Side-chain substitutions in an antibody Fv against a DUF7683 domain

The surface that this antibody covers on its target, a DUF7683 domain-containing protein from Gammaproteobacteria, consists largely of loops, bordered by a stretch of helix and several strands. It offers aromatic side chains, exposed backbone groups and a number of glutamates.

Target sequence: MIDFKYKVRRYIAEYSEETEELIAEHELIDFDLNKFKIEFGEINPEQPMFGCYPISPSNISFLEKYLGNELKWDFQKSSFFVEARAI

Starting Fv sequences: VH: QVQLQQSGPRLVRPSQTLSLTCAISGDSITRRNLLWSWIRQSPSRGLEWLGRTFYFKKWYNYYAVSVKSRITVNPDTSRNQFTLQLNSVTPEDTALYYCARSNNDVFLRGDSGYWGQGTLVTVSS VL: QSALTQPASVSGSPGQSITISCTGTSSDVGGYILFSWYQQHPDKAPKVLLYDDSKRPSGVSSRFSGSKSGNTASLTISGLQAEDQADYHCSSDHLVRKWVFGGGTKLTVL

The two are predicted to dock like this:
Amino acid sequence: MIDFKYKVRRYIAEYSEETEELIAEHELIDFDLNKFKIEFGEINPEQPMFGCYPISPSNISFLEKYLGNELKWDFQKSSFFVEARAI
Amino acid sequence: QVQLQQSGPRLVRPSQTLSLTCAISGDSITRRNLLWSWIRQSPSRGLEWLGRTFYFKKWYNYYAVSVKSRITVNPDTSRNQFTLQLNSVTPEDTALYYCARSNNDVFLRGDSGYWGQGTLVTVSS
Amino acid sequence: QSALTQPASVSGSPGQSITISCTGTSSDVGGYILFSWYQQHPDKAPKVLLYDDSKRPSGVSSRFSGSKSGNTASLTISGLQAEDQADYHCSSDHLVRKWVFGGGTKLTVL
């Protein structure tokens, strides 16, 4: 089993739809694992959401509660994902 | 055990739509964190991932930039299968086509190299 | 073209060890991105040899080992045998976003 005390950085990754390059990482503030699991449909109780979870327009109002800054959502130019990195 | 069984025509004419089906046994197409892909192989391009479908509260698709304008990958939950549709084919689309399963979960990703048997599709008049 | 670079061919004699490299850019190999290696005999589908950079599936010989340093993954085959003659493909799985394959390496056992 994974030790859930392991520290991770949680952010929204933004990639170009044309080049597939990483454009930006937008830090998530006060991340709440249980609320994110519900929002993104992760039902496995052992899953710490260390994978890559696609963001759609229906997720915007939820995610904006966890962003310190305004994020420009342009789904035609970019794709957005909830990601994690170990610290 | 998990098996992926491919079916579909082996000869397609230029400008038509290439359609293939991948039937899944021993697993469910809606199982969380599983990714269902199409890959092709040719001498000039090697292995080339084309796109995938997966389910996270709704169905998602991601496609390779090279084919994004022509490809659709559709799940069929009632038959536990998924399809490839590649429009407006040319002889450059001649290849050996595979379906495959992979996993989004970095901690539950086992030895998940489940591939279909392959279908050689020739695009020719 | 492939974002992962492999040598086109490699050769070795029975009993030798050989290493096949697979090099990506920093954008292709960072973070949660892990490498897999596939063996492909003629007229067969690719078969996974290694996943998560170095883990062997059940039933794969310990003669196959893997490592990663920086942007380069390596597959090492020790004690080469005639049946090891095959094509070897590396891949990097970017989870939901994309799945990238190397150009493949043809191993000849002389």

All structures and binding effects described here are inferred by computation rather than observed in experiments. Antibody residues carry the prefix HC or LC, for heavy or light chain, and are numbered sequentially along each chain; residues without a prefix belong to the target. Each design is made from the best one so far, called the reference, and is compared with it.

The variant with HC Phe56→His and LC Tyr32→Ser is predicted to bind better than the starting Fv. In CDR-H2, the phenylalanine lies against Tyr53 and Pro54, whereas histidine keeps only Tyr53. In CDR-L1, serine gives up the tyrosine's contact with Arg85. The antibody settles into a different position, losing hydrogen bonds to Glu17 and Gln47 but forming others from HC Asn33 to Tyr53 and between the backbones of HC Val106 and target Phe50. The gain may come from this new fit, although neither substitution can be credited alone. This design becomes the reference.

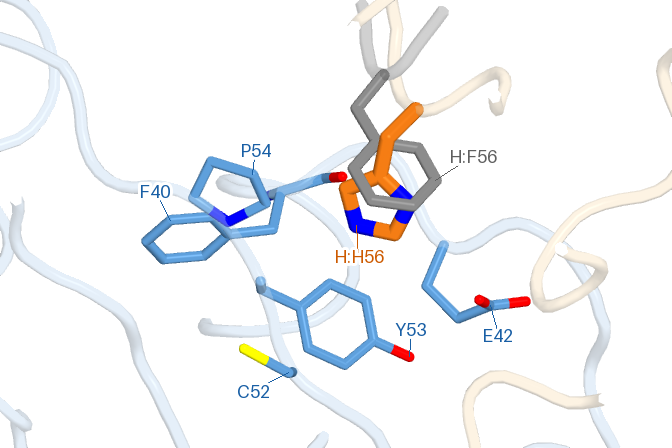
HC Phe56→His beside Phe40, Glu42, Cys52, Tyr53 and Pro54, with the old side chain in gray, the new one in orange and target residues in blue. Here and below, any dashes link polar atoms that lie close in one sampled model; the discussion ignores those that don't recur across predictions.

LC Val96→Pro with LC Lys98→Arg seems to diminish predicted affinity sharply. In the reference, this CDR-L3 valine rests on Cys52 and Phe81, and the lysine just reaches Glu20. The variant cannot be placed reliably on the target, so its contacts are unknown. Proline restricts the backbone and might distort the loop, but its effect is not separated from that of arginine. The reference stands.

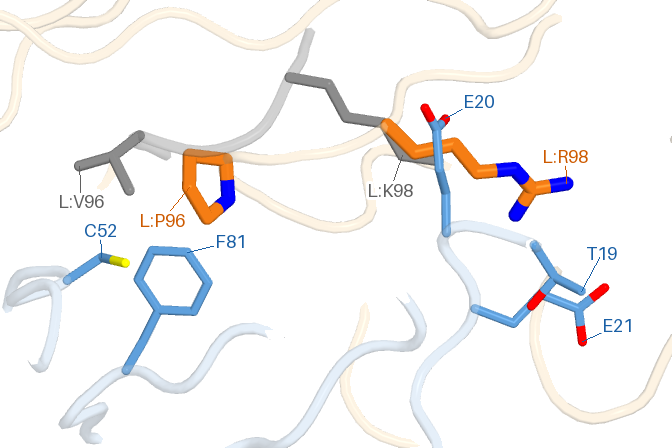
LC Val96→Pro and LC Lys98→Arg, with target Thr19, Glu20, Glu21, Cys52 and Phe81.

For HC His56→Leu with HC Asn104→Ala, the computed effect on binding is unfavorable. Leucine keeps the contact with Tyr53 and adds Phe40. In CDR-H3, however, the asparagine fits against Gly51 and Cys52 and hydrogen-bonds to the Cys52 backbone, while alanine only grazes Gly51. LC Leu95 also loses its hold on these target residues. The missing amide is a plausible cause, and neither substitution is kept.

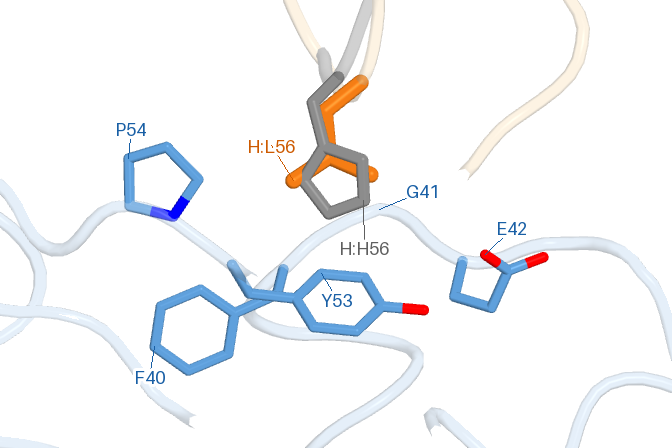
HC His56→Leu, with target Phe40, Gly41, Glu42, Tyr53 and Pro54.

Once HC Asn33→Ala and HC Asp105→Ser are made, the modelled interaction is undermined. The CDR-H1 asparagine hydrogen-bonds to Glu42 and Tyr53 and touches Gln47; alanine makes no lasting contact. In CDR-H3, serine forms a hydrogen bond to Gln47, which the aspartate only brushes, but HC Phe107 loses Val8 and Ala86. The new bond apparently does not make up for the losses, and the pair is discarded.

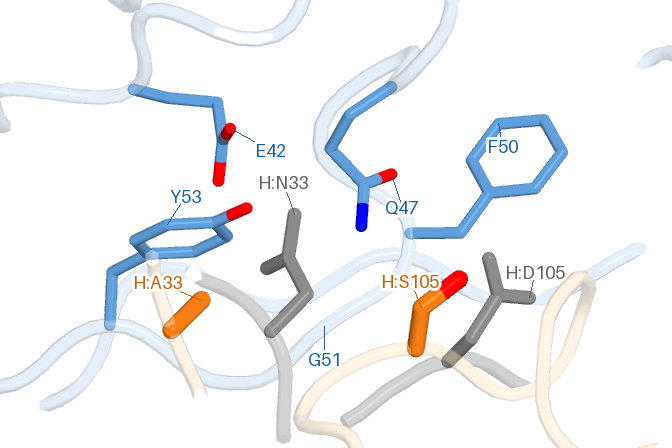
HC Asn33→Ala and HC Asp105→Ser, with target Glu42, Gln47, Phe50, Gly51 and Tyr53.

Relative to the reference, HC Asn33→Ser makes the predicted interaction much weaker. Although serine is polar, it retains none of the asparagine's contacts with Glu42, Gln47 and Tyr53. The antibody moves, and the backbone bond from HC Val106 to Phe50 disappears. This single substitution suggests that the site needs the reach and hydrogen-bonding groups of an amide, which both serine and alanine lack. Asparagine stays.

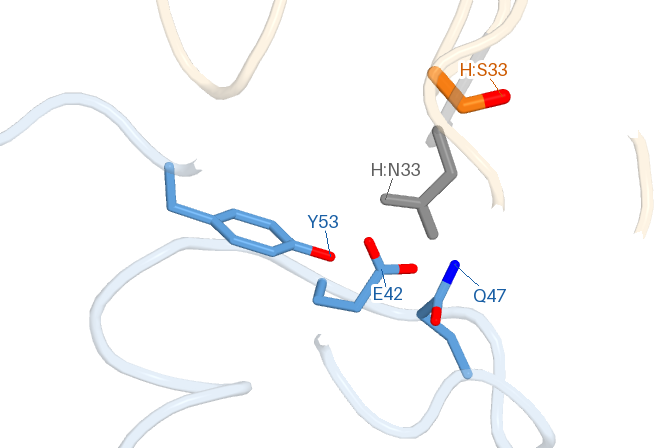
HC Asn33→Ser, with target Glu42, Gln47 and Tyr53.

The HC Arg109→Pro variant is expected to bind about as well as the reference. Neither residue at this CDR-H3 position engages the target consistently, which probably explains why so different a side chain is tolerated. HC His56 picks up contacts with Phe40 and Glu42 without evident benefit, and the substitution is not carried forward.

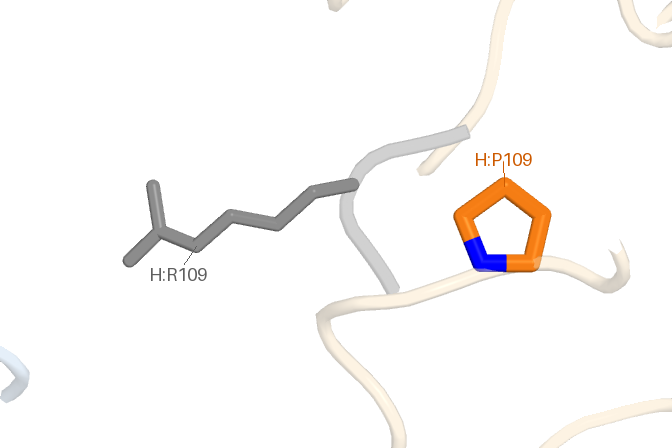
HC Arg109→Pro, with the old binder laid onto the new pose and no target residue close enough to draw.

The LC Val96→Phe variant is predicted to bind far worse. Valine sits against Cys52 and Phe81, but with phenylalanine no dependable arrangement of the complex emerges. A large ring may not fit a space suited to a compact, branched side chain, though there are no new contacts to confirm this. Valine is retained.

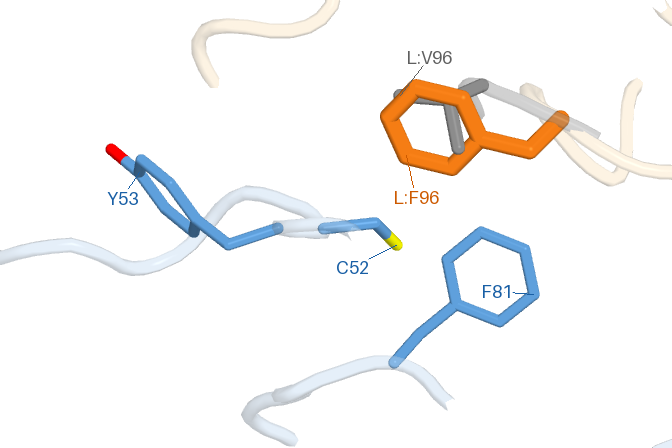
LC Val96→Phe, with target Cys52, Tyr53 and Phe81.

HC Lys58→Glu seems to enhance computed affinity. Neither side chain at this CDR-H2 position makes a persistent contact with the target, and elsewhere HC Val106 loses its packing against Phe50, so the contacts do not explain the gain. Reversing the charge could act through longer-range electrostatics or the conformation of the loop. This design becomes the reference.

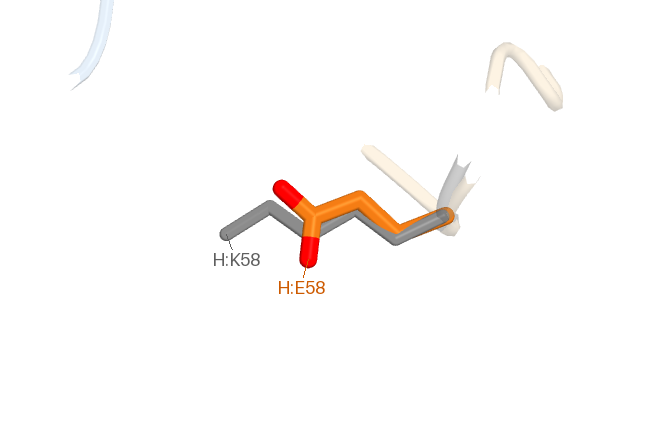
HC Lys58→Glu, with no target residue close enough to draw.

For HC Arg32→His with LC Val96→Leu, the predicted effect is strongly unfavorable. The CDR-H1 arginine hydrogen-bonds to the Gly41 backbone; histidine instead bonds to Glu42 and lies against it and Ile43. Leucine keeps the valine's partners and adds Pro54. Yet the antibody is displaced, breaking the bonds from HC Asn33 to Tyr53 and from HC Val106 to Phe50. Added local contact can thus accompany a poorer overall fit. Either substitution could be responsible, and both are dropped.

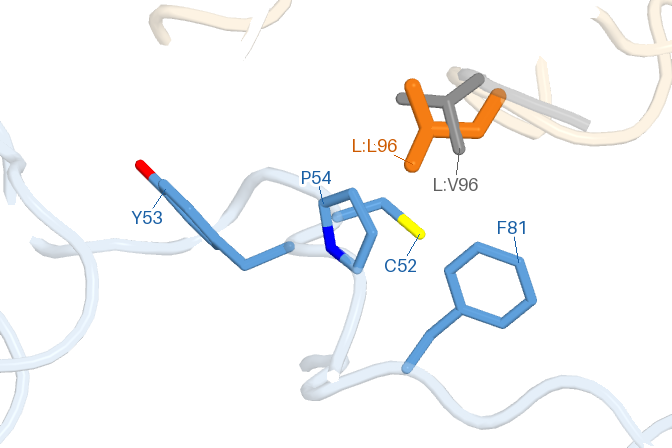
LC Val96→Leu, with target Cys52, Tyr53, Pro54 and Phe81.

Once LC Ser32→Lys and LC Leu95→Phe are made, the modelled interaction is severely undermined. Lysine lies along Arg85, which serine only skims, and the backbone bond from LC Gly31 to Arg85 is lost. Phenylalanine keeps the leucine's contact with Cys52 but exchanges Gly51 for Glu83. HC Asn33 also loses its bond to Tyr53. Repulsion between positive charges and crowding by the ring are both possible causes. The reference is unchanged.

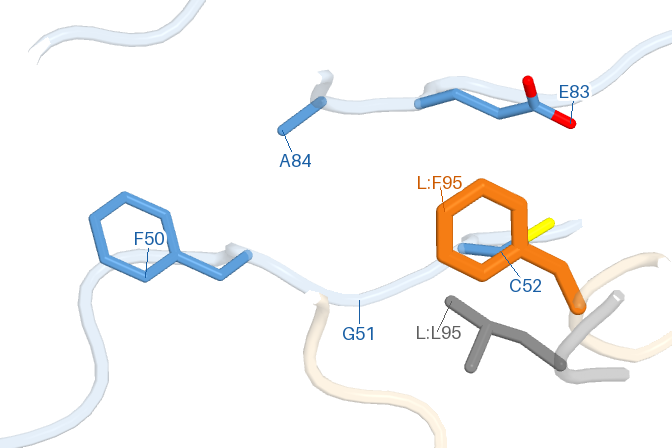
LC Leu95→Phe, with target Phe50, Gly51, Cys52, Glu83 and Ala84.

Relative to the reference, HC Asp105→Ile makes the computed interaction much weaker. Aspartate has only glancing contact with Phe50 and Gly51, and isoleucine adds equally light contact with Ile2 and Gln47. The clearer change is indirect, as HC Asn33 again loses its bond to Tyr53. A branched hydrophobic residue may alter how CDR-H3 sits and so disturb the neighboring loop. Aspartate remains.

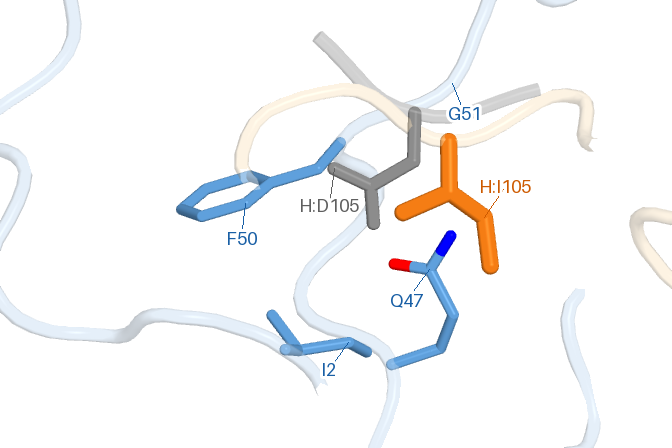
HC Asp105→Ile, with target Ile2, Gln47, Phe50 and Gly51.

The HC Asn104→Ser variant is expected to bind far less tightly than the reference. The asparagine's close fit to Gly51 and Cys52, and its bond to the Cys52 backbone, give way to loose contact. HC Asn33 loses its bonds to Glu42 and Tyr53, and a new salt bridge from LC Arg97 to Glu17 does not compensate. Like alanine, serine seems too short to anchor CDR-H3 to the target backbone, and it is not adopted.

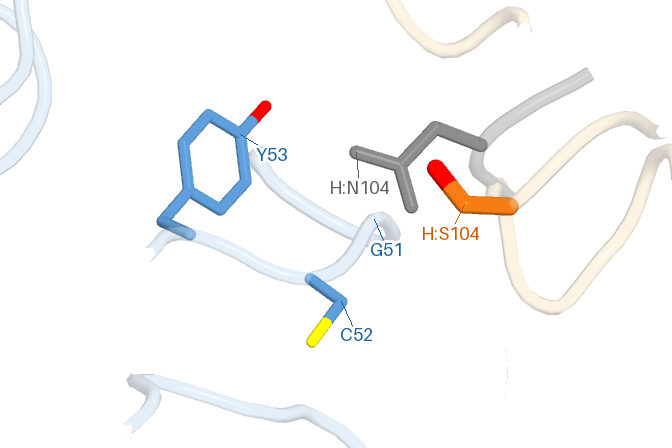
HC Asn104→Ser, with target Gly51, Cys52 and Tyr53.

The variant with HC His56→Gln and LC Gly31→Tyr is predicted to bind better. Glutamine preserves the histidine's contact with Tyr53, and its flexible side chain, ending in an amide, adds a hydrogen bond to Glu42. In CDR-L1, the glycine's backbone bond to Arg85 is replaced by tyrosine resting on Leu22. This comparison alone cannot apportion the gain. Both substitutions enter the reference.

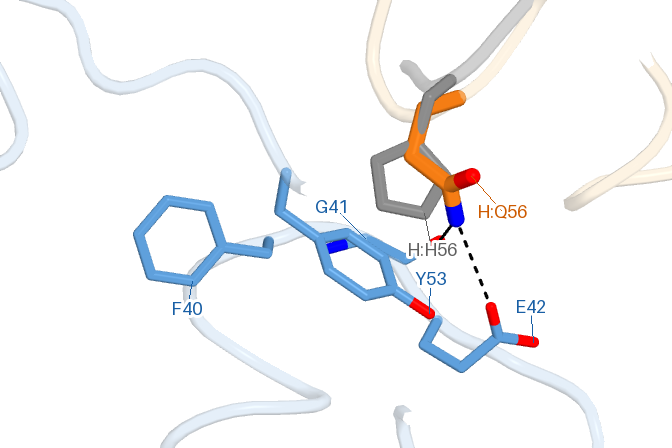
HC His56→Gln, with target Phe40, Gly41, Glu42 and Tyr53.

HC Gln56→His with LC Lys98→Arg seems to diminish predicted affinity greatly. Histidine touches Glu42 and Tyr53, but its hydrogen bond goes to the Phe40 backbone instead of Glu42. Arginine preserves the lysine's salt bridge with Glu20. Elsewhere, HC Lys57 loses its packing against Phe40, HC Asn104 against Cys52, and LC Tyr31 against Leu22. Losing the glutamine's bond may matter, but arginine could also contribute, since both designs containing it fare badly. Neither substitution is kept.

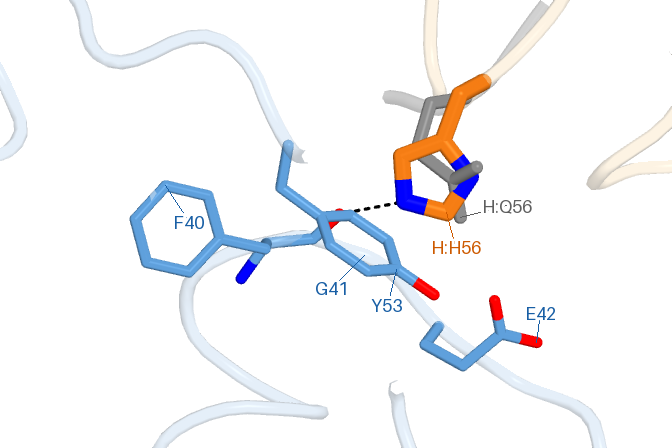
HC Gln56→His, with target Phe40, Gly41, Glu42 and Tyr53.

For LC Tyr31→Gly, the computed effect on binding is essentially neutral. The contact with Leu22 disappears, glycine lightly meets Arg85, and HC Val106 regains its packing against Phe50. Because the tyrosine appears dispensable, HC Gln56 is the likelier source of the gain seen when the two are introduced together. The reference keeps its tyrosine.

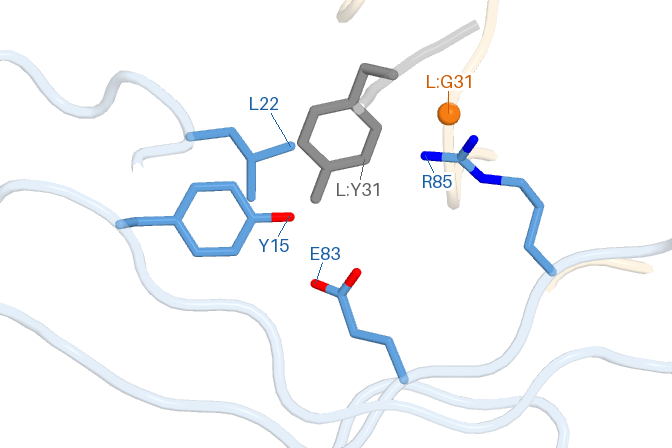
LC Tyr31→Gly, with target Tyr15, Leu22, Glu83 and Arg85.

The best design of the series differs from the start by HC Phe56→Gln, HC Lys58→Glu, LC Gly31→Tyr and LC Tyr32→Ser. It is predicted to bind far better than the starting Fv, and its interface is modelled with confidence.

Final Fv sequences: VH: QVQLQQSGPRLVRPSQTLSLTCAISGDSITRRNLLWSWIRQSPSRGLEWLGRTFYQKEWYNYYAVSVKSRITVNPDTSRNQFTLQLNSVTPEDTALYYCARSNNDVFLRGDSGYWGQGTLVTVSS VL: QSALTQPASVSGSPGQSITISCTGTSSDVGYSILFSWYQQHPDKAPKVLLYDDSKRPSGVSSRFSGSKSGNTASLTISGLQAEDQADYHCSSDHLVRKWVFGGGTKLTVL

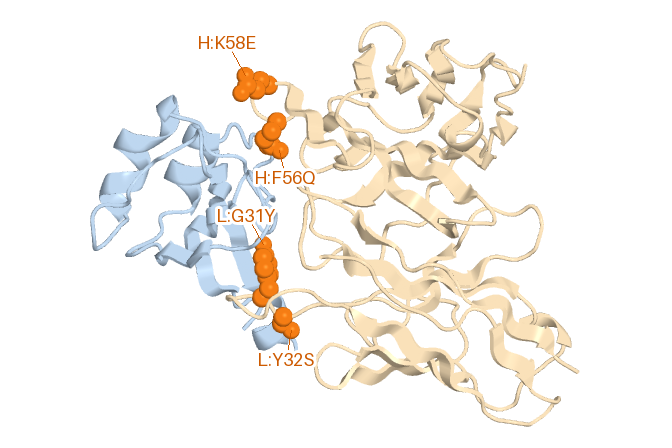
The whole final complex, with the target in pale blue, the antibody in pale orange and the side chains that differ from the start as orange spheres.

Against this target, the predictions favor well-placed amides around Glu42 and the loop from Phe50 to Pro54. HC Asn33 bonds to Glu42 and Tyr53, HC Asn104 holds the Cys52 backbone, and HC Gln56 reaches Glu42 while lying against Tyr53. Beside them, the favored residues are aliphatic, with LC Leu95 on Gly51 and Cys52 and the compact LC Val96 on Cys52 and Phe81. LC Lys98 pairs with Glu20. The aromatic HC Phe54, HC Tyr60 and HC Tyr62 cover Pro54, and HC Phe107 meets Val8, Phe50 and Ala86, although no substitution tests these rings. Glutamate is preferred to lysine at HC 58 and aspartate to isoleucine at HC 105, despite little or no direct contact.

The predictions argue against shortening either asparagine or enlarging LC Val96. With less certainty, because they appear only in pairs, they also disfavor histidine at HC 32, lysine at LC 32, phenylalanine at LC 95, proline at LC 96 and arginine at LC 98. Several of the poorest designs gain contacts while losing the bond from HC Asn33 to Tyr53, so the predictions favor preserving this polar network over simply adding contact.